# Tuning a nanobody against a DUF370 protein

The target was a DUF370 domain-containing protein from a Bacillota bacterium: MFVYLGKDTVIRASSIIAIINWEAVEGSENNHLFLKKAQTKELVRDIAGGKPHSMVITPNAVYLSSVSSTTLKKRAENPHYQAWDT

The starting nanobody was: QVQLVESGGGSAQPGGSLRLSCAVSGSTLGILYMGWFRQAPGKQRELVARIRVLTPNANYADSVKGRFTISRDNGWNTVYLQSNSLKPEDSAVYYCNVIMYNSRAKRRESYWGQGTQVTVSS

Predicted complex (target, then binder):
Amino acid sequence: MFVYLGKDTVIRASSIIAIINWEAVEGSENNHLFLKKAQTKELVRDIAGGKPHSMVITPNAVYLSSVSSTTLKKRAENPHYQAWDT
Amino acid sequence: QVQLVESGGGSAQPGGSLRLSCAVSGSTLGILYMGWFRQAPGKQRELVARIRVLTPNANYADSVKGRFTISRDNGWNTVYLQSNSLKPEDSAVYYCNVIMYNSRAKRRESYWGQGTQVTVSS
């Protein structure tokens, strides 16, 4: 099963380690350190045009998506939500 | 808690270039944005360029797009402004700015440098 993250990006649902609300990313020094390390390793994929609502962690990439973490979780649980972009 | 020191200002001819640097000292964990503002005499301080640290995207004022490039090092210790094709209207005091998340106060806080003068002769 695949999950649409926005901006023509689809990933396997089974590859998702975590989906984190962007306000939680901004408010946690642990998440800042994680993202700093991911940037150094060139693993960060910004598909939100600099305005992310969520961070999606997979083994080989960290996606910054304009789709809310709530919506992405629904898409991961039910593929019929794939056309819904919020 | 952080201190910002600008350098690289000075005089340039029209069409010339200057590279501004801002050294950030203190703890850089928690930085959300690093950027440059400018203020000419009698004018309000305006955004020139800003880079989001967590999502390494840059925003520019329309007046500098295509001429100026903002960048930063991976340690979040230094932010740069490469200023090309300089015009007399670019003459101003340039200020480094950092926005940090303060987890105790649960709010964003802004920090400023003292400024560096850029003068482009007319």

The target site comprised a largely helical stretch from Trp22 to Gln39, a loop from Gly49 to Pro52, and the strand residues Asp46 and Leu64. All structures and binding effects here were computed, not measured. Numbering is sequential along each chain, with no antibody scheme.

## Design 1

Leu32Val in CDR1 and Arg52Thr in CDR2 were made in the starting nanobody, which had no reliable placement on the target. The result was a poorer predicted binder. It too lacked a dependable pose, so contacts could not explain the drop.

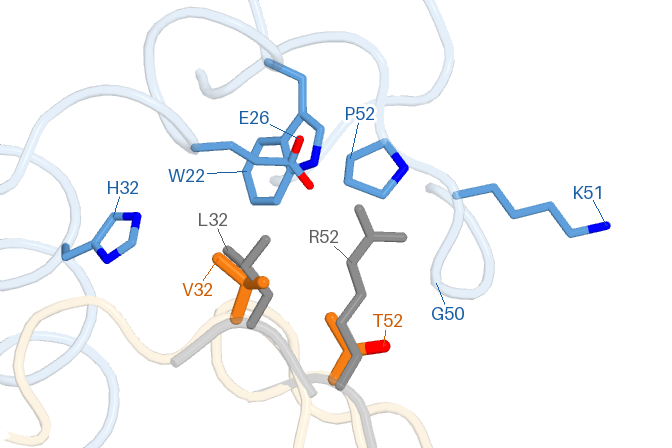
Arg52Thr and Leu32Val, with old side chains gray, new ones orange, and target residues, including Glu26 and Lys51, blue. These views use one predicted model apiece and draw its polar contacts as dashes; a bond that most other predictions lack is treated as absent in the text.

## Design 2

Gly30Leu, Asn57Tyr and Met100Ile changed one residue in each CDR of the unplaced starting nanobody. This design was predicted to bind more tightly and became the current lead. Leu30 lay against target Gly27, Glu29 and His32, Tyr57 covered target Gly50, and Ile100 made no lasting contact. Glycines leave backbone accessible, which plausibly suited the larger side chains, though no swap was isolated.

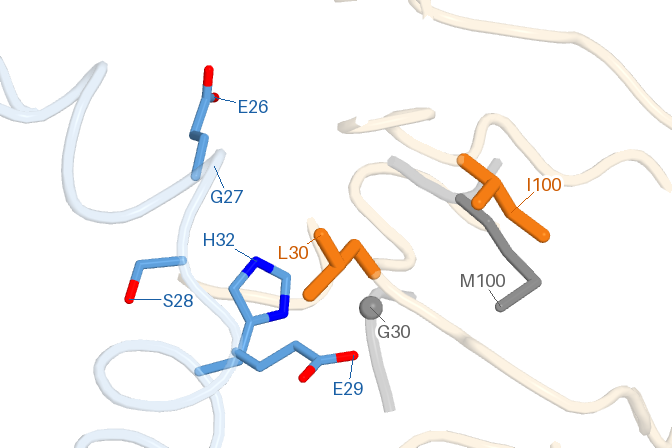
Gly30Leu and Met100Ile, with target Gly27, Glu29 and His32.

## Design 3

Leu54Lys and Tyr57Thr both altered CDR2. Leu54 had nestled among target Trp22, Glu26, His32 and Leu35, its backbone hydrogen-bonded to Gln39, while Tyr57 had covered target Gly50. Predicted binding was much weaker, and the pose became uncertain. Putting a charge in that largely hydrophobic patch may have been costly, as may losing the ring.

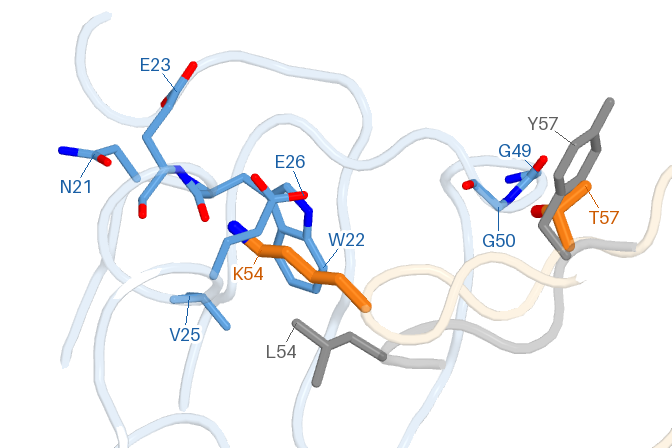
Leu54Lys and Tyr57Thr laid onto the earlier pose, with target Trp22, Glu26 and Gly50.

## Design 4

Leu30Asp replaced the leucine lying on target Gly27, Glu29 and His32, while Ile31Val and Ser103Gly changed residues that grazed target His32 and Gly27, respectively. The variant was predicted to bind more weakly. It could not be placed reliably, but repulsion between the aspartate and target Glu29 was one possible cause.

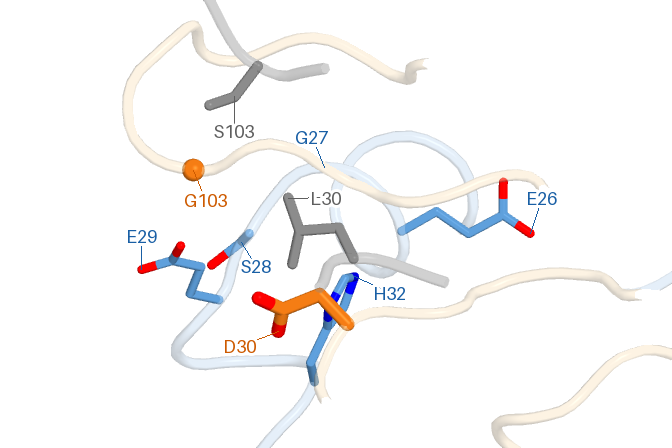
Leu30Asp and Ser103Gly, with target Gly27, Glu29 and His32.

## Design 5

Pro56Tyr in CDR2 and Lys106Arg in CDR3 replaced residues with no consistent target contact. A much better predicted binder resulted, and it became the current lead. Tyr56 only brushed target Gln39, and Arg106 found no regular partner. Binder Leu30 gained contact with target Ser28, while binder Arg52 lost a hydrogen bond to target Gly50's backbone. These changes hardly explained the gain; perhaps removing proline let CDR2 settle differently.

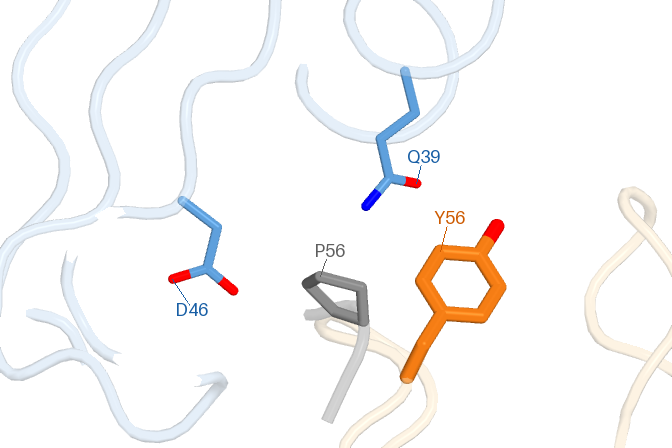
Pro56Tyr, with target Gln39 and Asp46.

## Design 6

Ile31Ala trimmed a side chain that skimmed target His32, and Tyr101Asn removed a CDR3 ring resting on target Gly27. Predicted binding fell sharply. Ala31 still skimmed His32, and Asn101 hydrogen-bonded to target Glu26's backbone. Binder Leu29 picked up target Glu29 and His32, while binder Leu30 lost target Ser28. The new contacts apparently could not replace the lost packing.

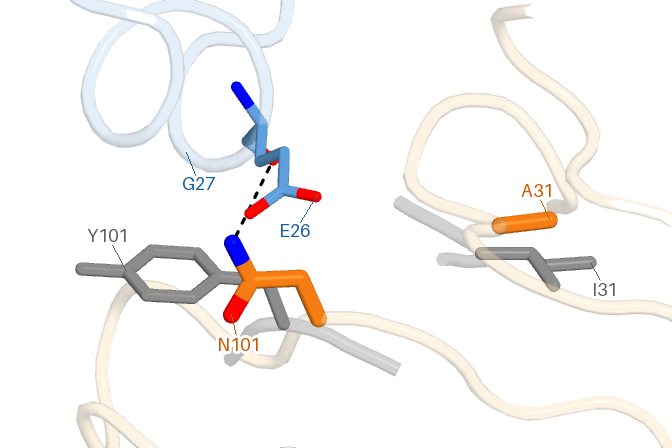
Tyr101Asn and Ile31Ala, with target Glu26 and Gly27.

## Design 7

Thr28Tyr, Leu30Phe and Tyr101Phe came together. Thr28 had grazed target Glu29, Leu30 had spanned target Gly27 to Glu29 plus His32, and Tyr101 had covered target Gly27. This was a far poorer predicted binder. Tyr28 made no stable contact, Phe30 kept only Glu29 and His32, and Phe101 stayed on Gly27. The binder's backbone gained hydrogen bonds to target His32 and Lys36, but its Arg52 left target Lys51. A poorer fit at position 30 may have contributed.

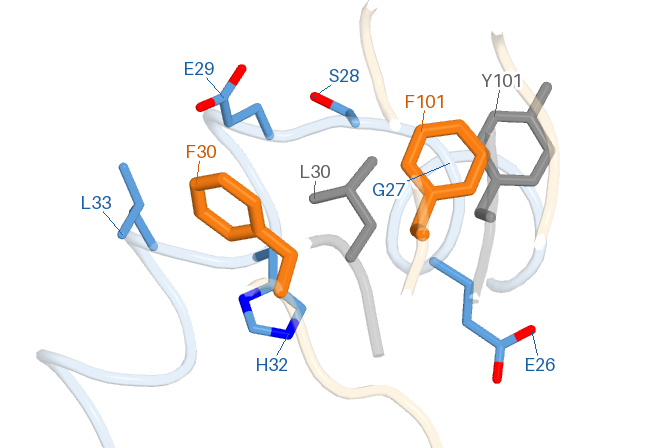
Leu30Phe and Tyr101Phe, with target Gly27, Glu29 and His32.

## Design 8

Leu32Phe changed a residue resting against target Glu26, and Leu54Met changed the one in the target's Trp22 and Leu35 patch. The pair was predicted to bind much more weakly, with no trustworthy pose. Both swaps kept hydrophobic character, suggesting that shape mattered at one position or both.

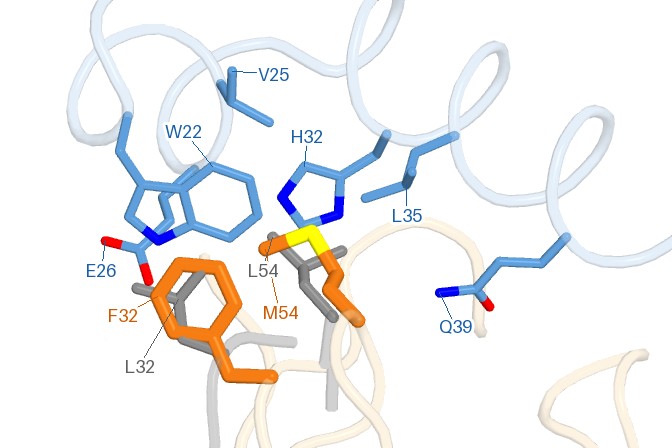
Leu54Met and Leu32Phe, with target Trp22, Glu26 and Leu35.

## Design 9

Leu30Trp and Arg52Trp replaced the leucine on the target's Gly27 to His32 stretch and the arginine alongside target Lys51. Modelled binding weakened greatly. Trp30 kept the leucine's partners and binder Leu29 gained contacts, but Trp52 merely brushed target Gly50. Binder Thr55 lost its hydrogen bond to that glycine, and binder Tyr57 lost Lys51, which suggested that CDR2's hold on the target loop had loosened.

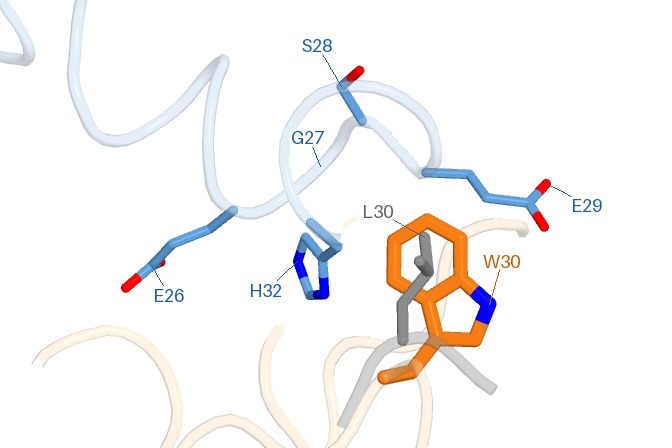
Leu30Trp, with target Gly27, Ser28, Glu29 and His32.

## Design 10

Tyr57Asn restored the original residue where the ring had lain on target Gly50 and Lys51, and Arg108Asn replaced a CDR3 arginine salt-bridged to target Glu26. The design was a much poorer predicted binder and had no settled pose. Short, neutral asparagine could probably replace neither the ring's coverage nor the charge pairing.

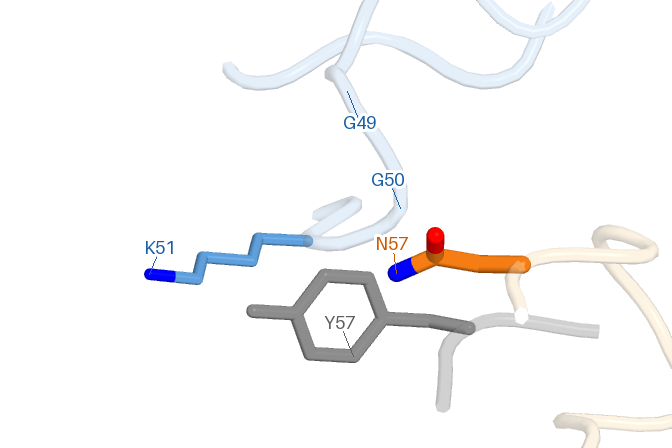
Tyr57Asn, with target Gly49, Gly50 and Lys51.

## Design 11

Leu32Tyr and Leu54Met revisited the leucines on target Glu26 and in the Trp22 patch. Binding was predicted to be far weaker, and the placement was unreliable. As in design 8, the ring at 32 could not be separated from the flexible methionine at 54.

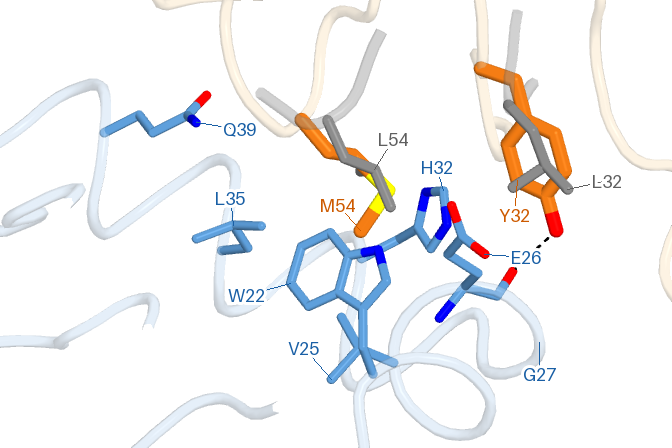
Leu54Met and Leu32Tyr, with target Trp22, Glu26 and Leu35.

## Design 12

Leu30Tyr and Leu32Ile changed the CDR1 leucines that together covered target Glu26 to Glu29 and His32. The variant was predicted to bind far more weakly. No clear pose emerged, though a rigid ring at 30 or branching near the backbone at 32 might have spoiled the fit.

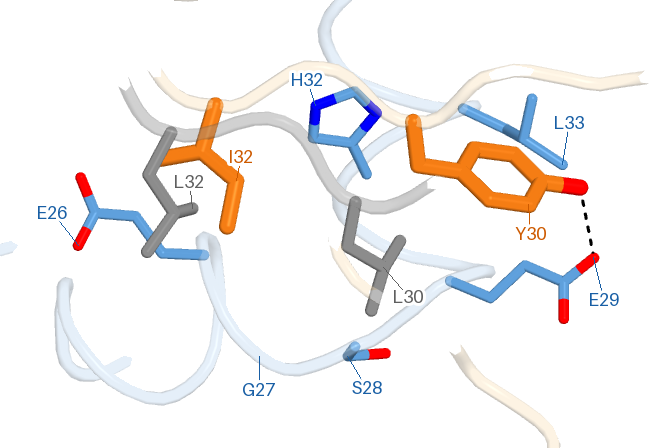
Leu30Tyr and Leu32Ile, with target Glu26, Glu29 and His32.

## Design 13

Thr55Asn, Tyr56His and Tyr57Thr rewrote part of CDR2. Thr55 had touched target Trp22, Gly50 and Pro52 and hydrogen-bonded to Gly50's backbone. Tyr56 had brushed target Gln39, and Tyr57 had covered target Gly50 and Lys51. Predicted binding dropped steeply, leaving no dependable pose. Disturbing two residues that held the target loop was a likely cause.

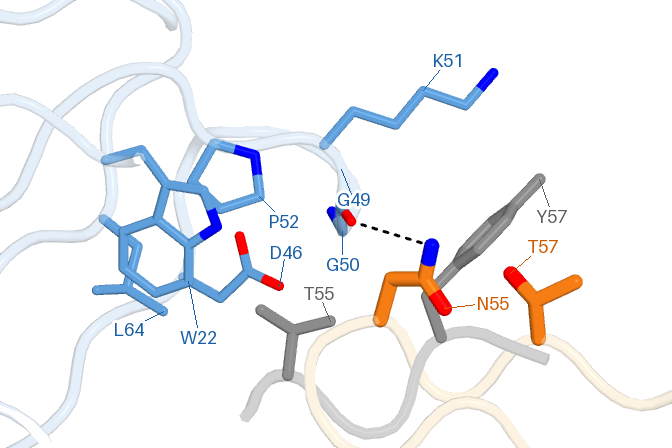
Thr55Asn and Tyr57Thr, with target Trp22, Gly50, Lys51 and Pro52.

## Design 14

Ile31Phe, Tyr101Phe and Arg108Leu altered, respectively, a light touch on target His32, a ring on target Gly27 and the salt bridge to target Glu26. They gave a much poorer predicted binder that could not be placed with confidence. Losing the charge pair, as in design 10, was plausible but unproven as the reason.

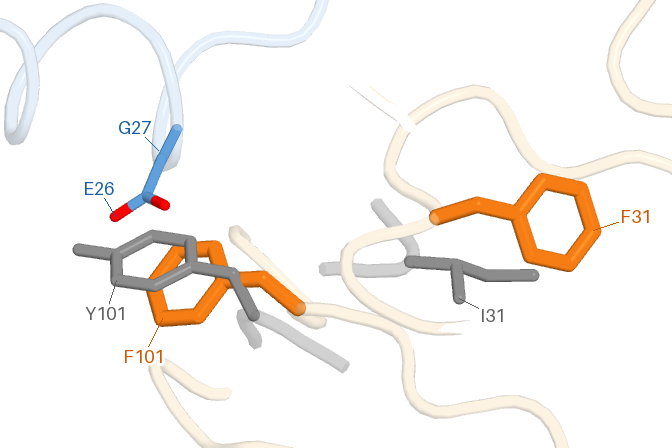
Tyr101Phe and Ile31Phe, with target Glu26 and Gly27.

## Design 15

Ile31Val and Leu32Tyr changed neighbours that had grazed target His32 and leaned on target Glu26. This design was predicted to bind much more weakly, with an uncertain pose. Binder Leu54 was intact this time, adding to the suspicion that a ring fitted poorly at 32, although Val31 could also have contributed.

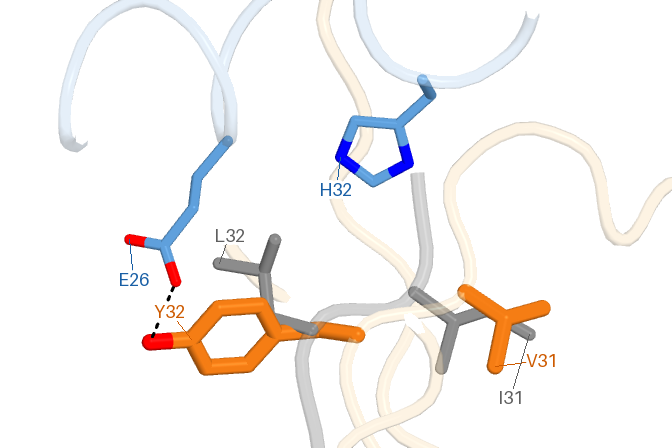
Leu32Tyr and Ile31Val, with target Glu26 and His32.

## Design 16

Leu32Phe and Arg52Lys replaced side chains lying against target Glu26 and Lys51, respectively. Expected binding was far weaker, and no reliable placement emerged. Lysine preserved the charge, so crowding at 32 or the loss of arginine's flat guanidinium group seemed possible explanations.

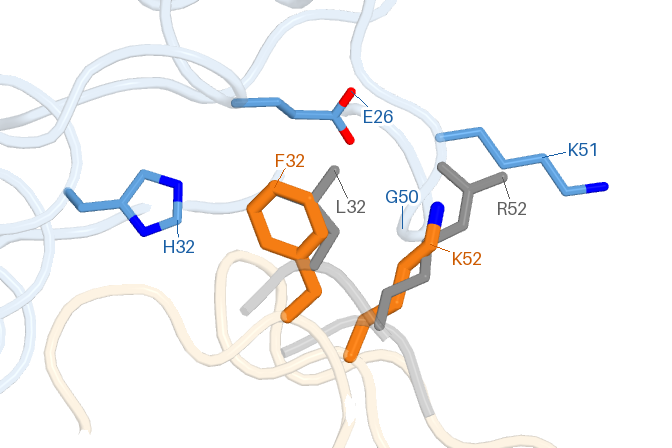
Leu32Phe and Arg52Lys, with target Glu26, Gly50 and Lys51.

## Design 17

Tyr56Gly removed the ring that brushed target Gln39, and Ser103Thr changed a CDR3 residue that by then had no regular contact. The result was predicted to bind more tightly and became the current lead. Gly56 made no lasting contact, and Thr103 grazed target Gly27. In the binder's framework, Arg72 gained a hydrogen bond to target Gln39, Gly75's backbone gained one to target Lys36, and Trp76 met target Leu35. Removing the ring may have let the framework approach the helix, though neither swap was tested alone.

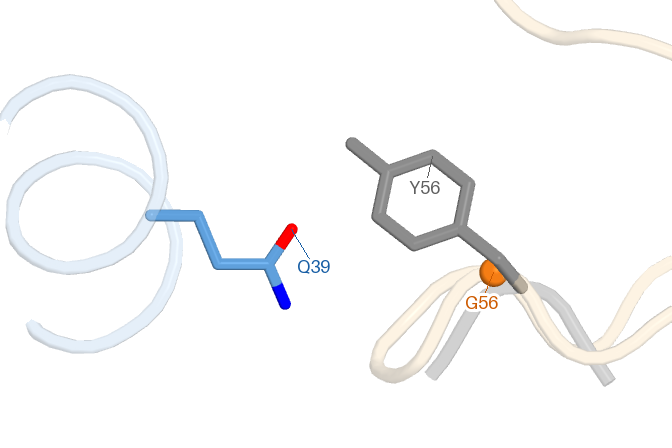
Tyr56Gly, with target Gln39.

## What this target wants from a binder

Design 17 was the best overall, a far better predicted binder than the start, with a confidently modelled interface. It carried Gly30Leu, Pro56Gly, Asn57Tyr, Met100Ile, Ser103Thr and Lys106Arg.

Its sequence was: QVQLVESGGGSAQPGGSLRLSCAVSGSTLLILYMGWFRQAPGKQRELVARIRVLTGYANYADSVKGRFTISRDNGWNTVYLQSNSLKPEDSAVYYCNVIIYNTRARRRESYWGQGTQVTVSS

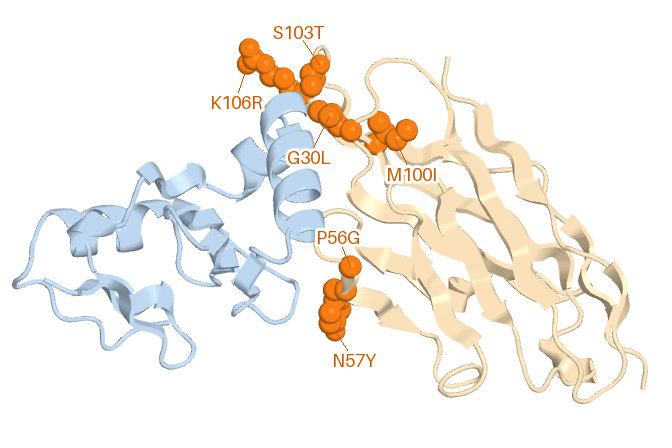
The final complex, with the target pale blue, the binder pale orange, and side chains that differ from the start as orange spheres.

Because swaps always came in groups, the preferences at single positions remained inferences. The predictions favored leucine at binder position 30 over target Gly27, Ser28, Glu29 and His32, at 32 against target Glu26, and at 54 in the target's Trp22 and Leu35 patch. On the target's Gly50 to Pro52 loop, they favored the binder's long Arg52, small hydrogen-bonding Thr55 and aromatic Tyr57. In CDR3, they favored the Tyr101 ring on target Gly27 and the positive Arg108 opposite target Glu26. Glycine at binder position 56 accompanied added framework contacts with the helix.

Swaps to avoid, by these predictions, included rings at binder positions 30, 32 or 52, aspartate at 30, lysine or methionine at 54, small polar residues at 57, and neutral ones at 108.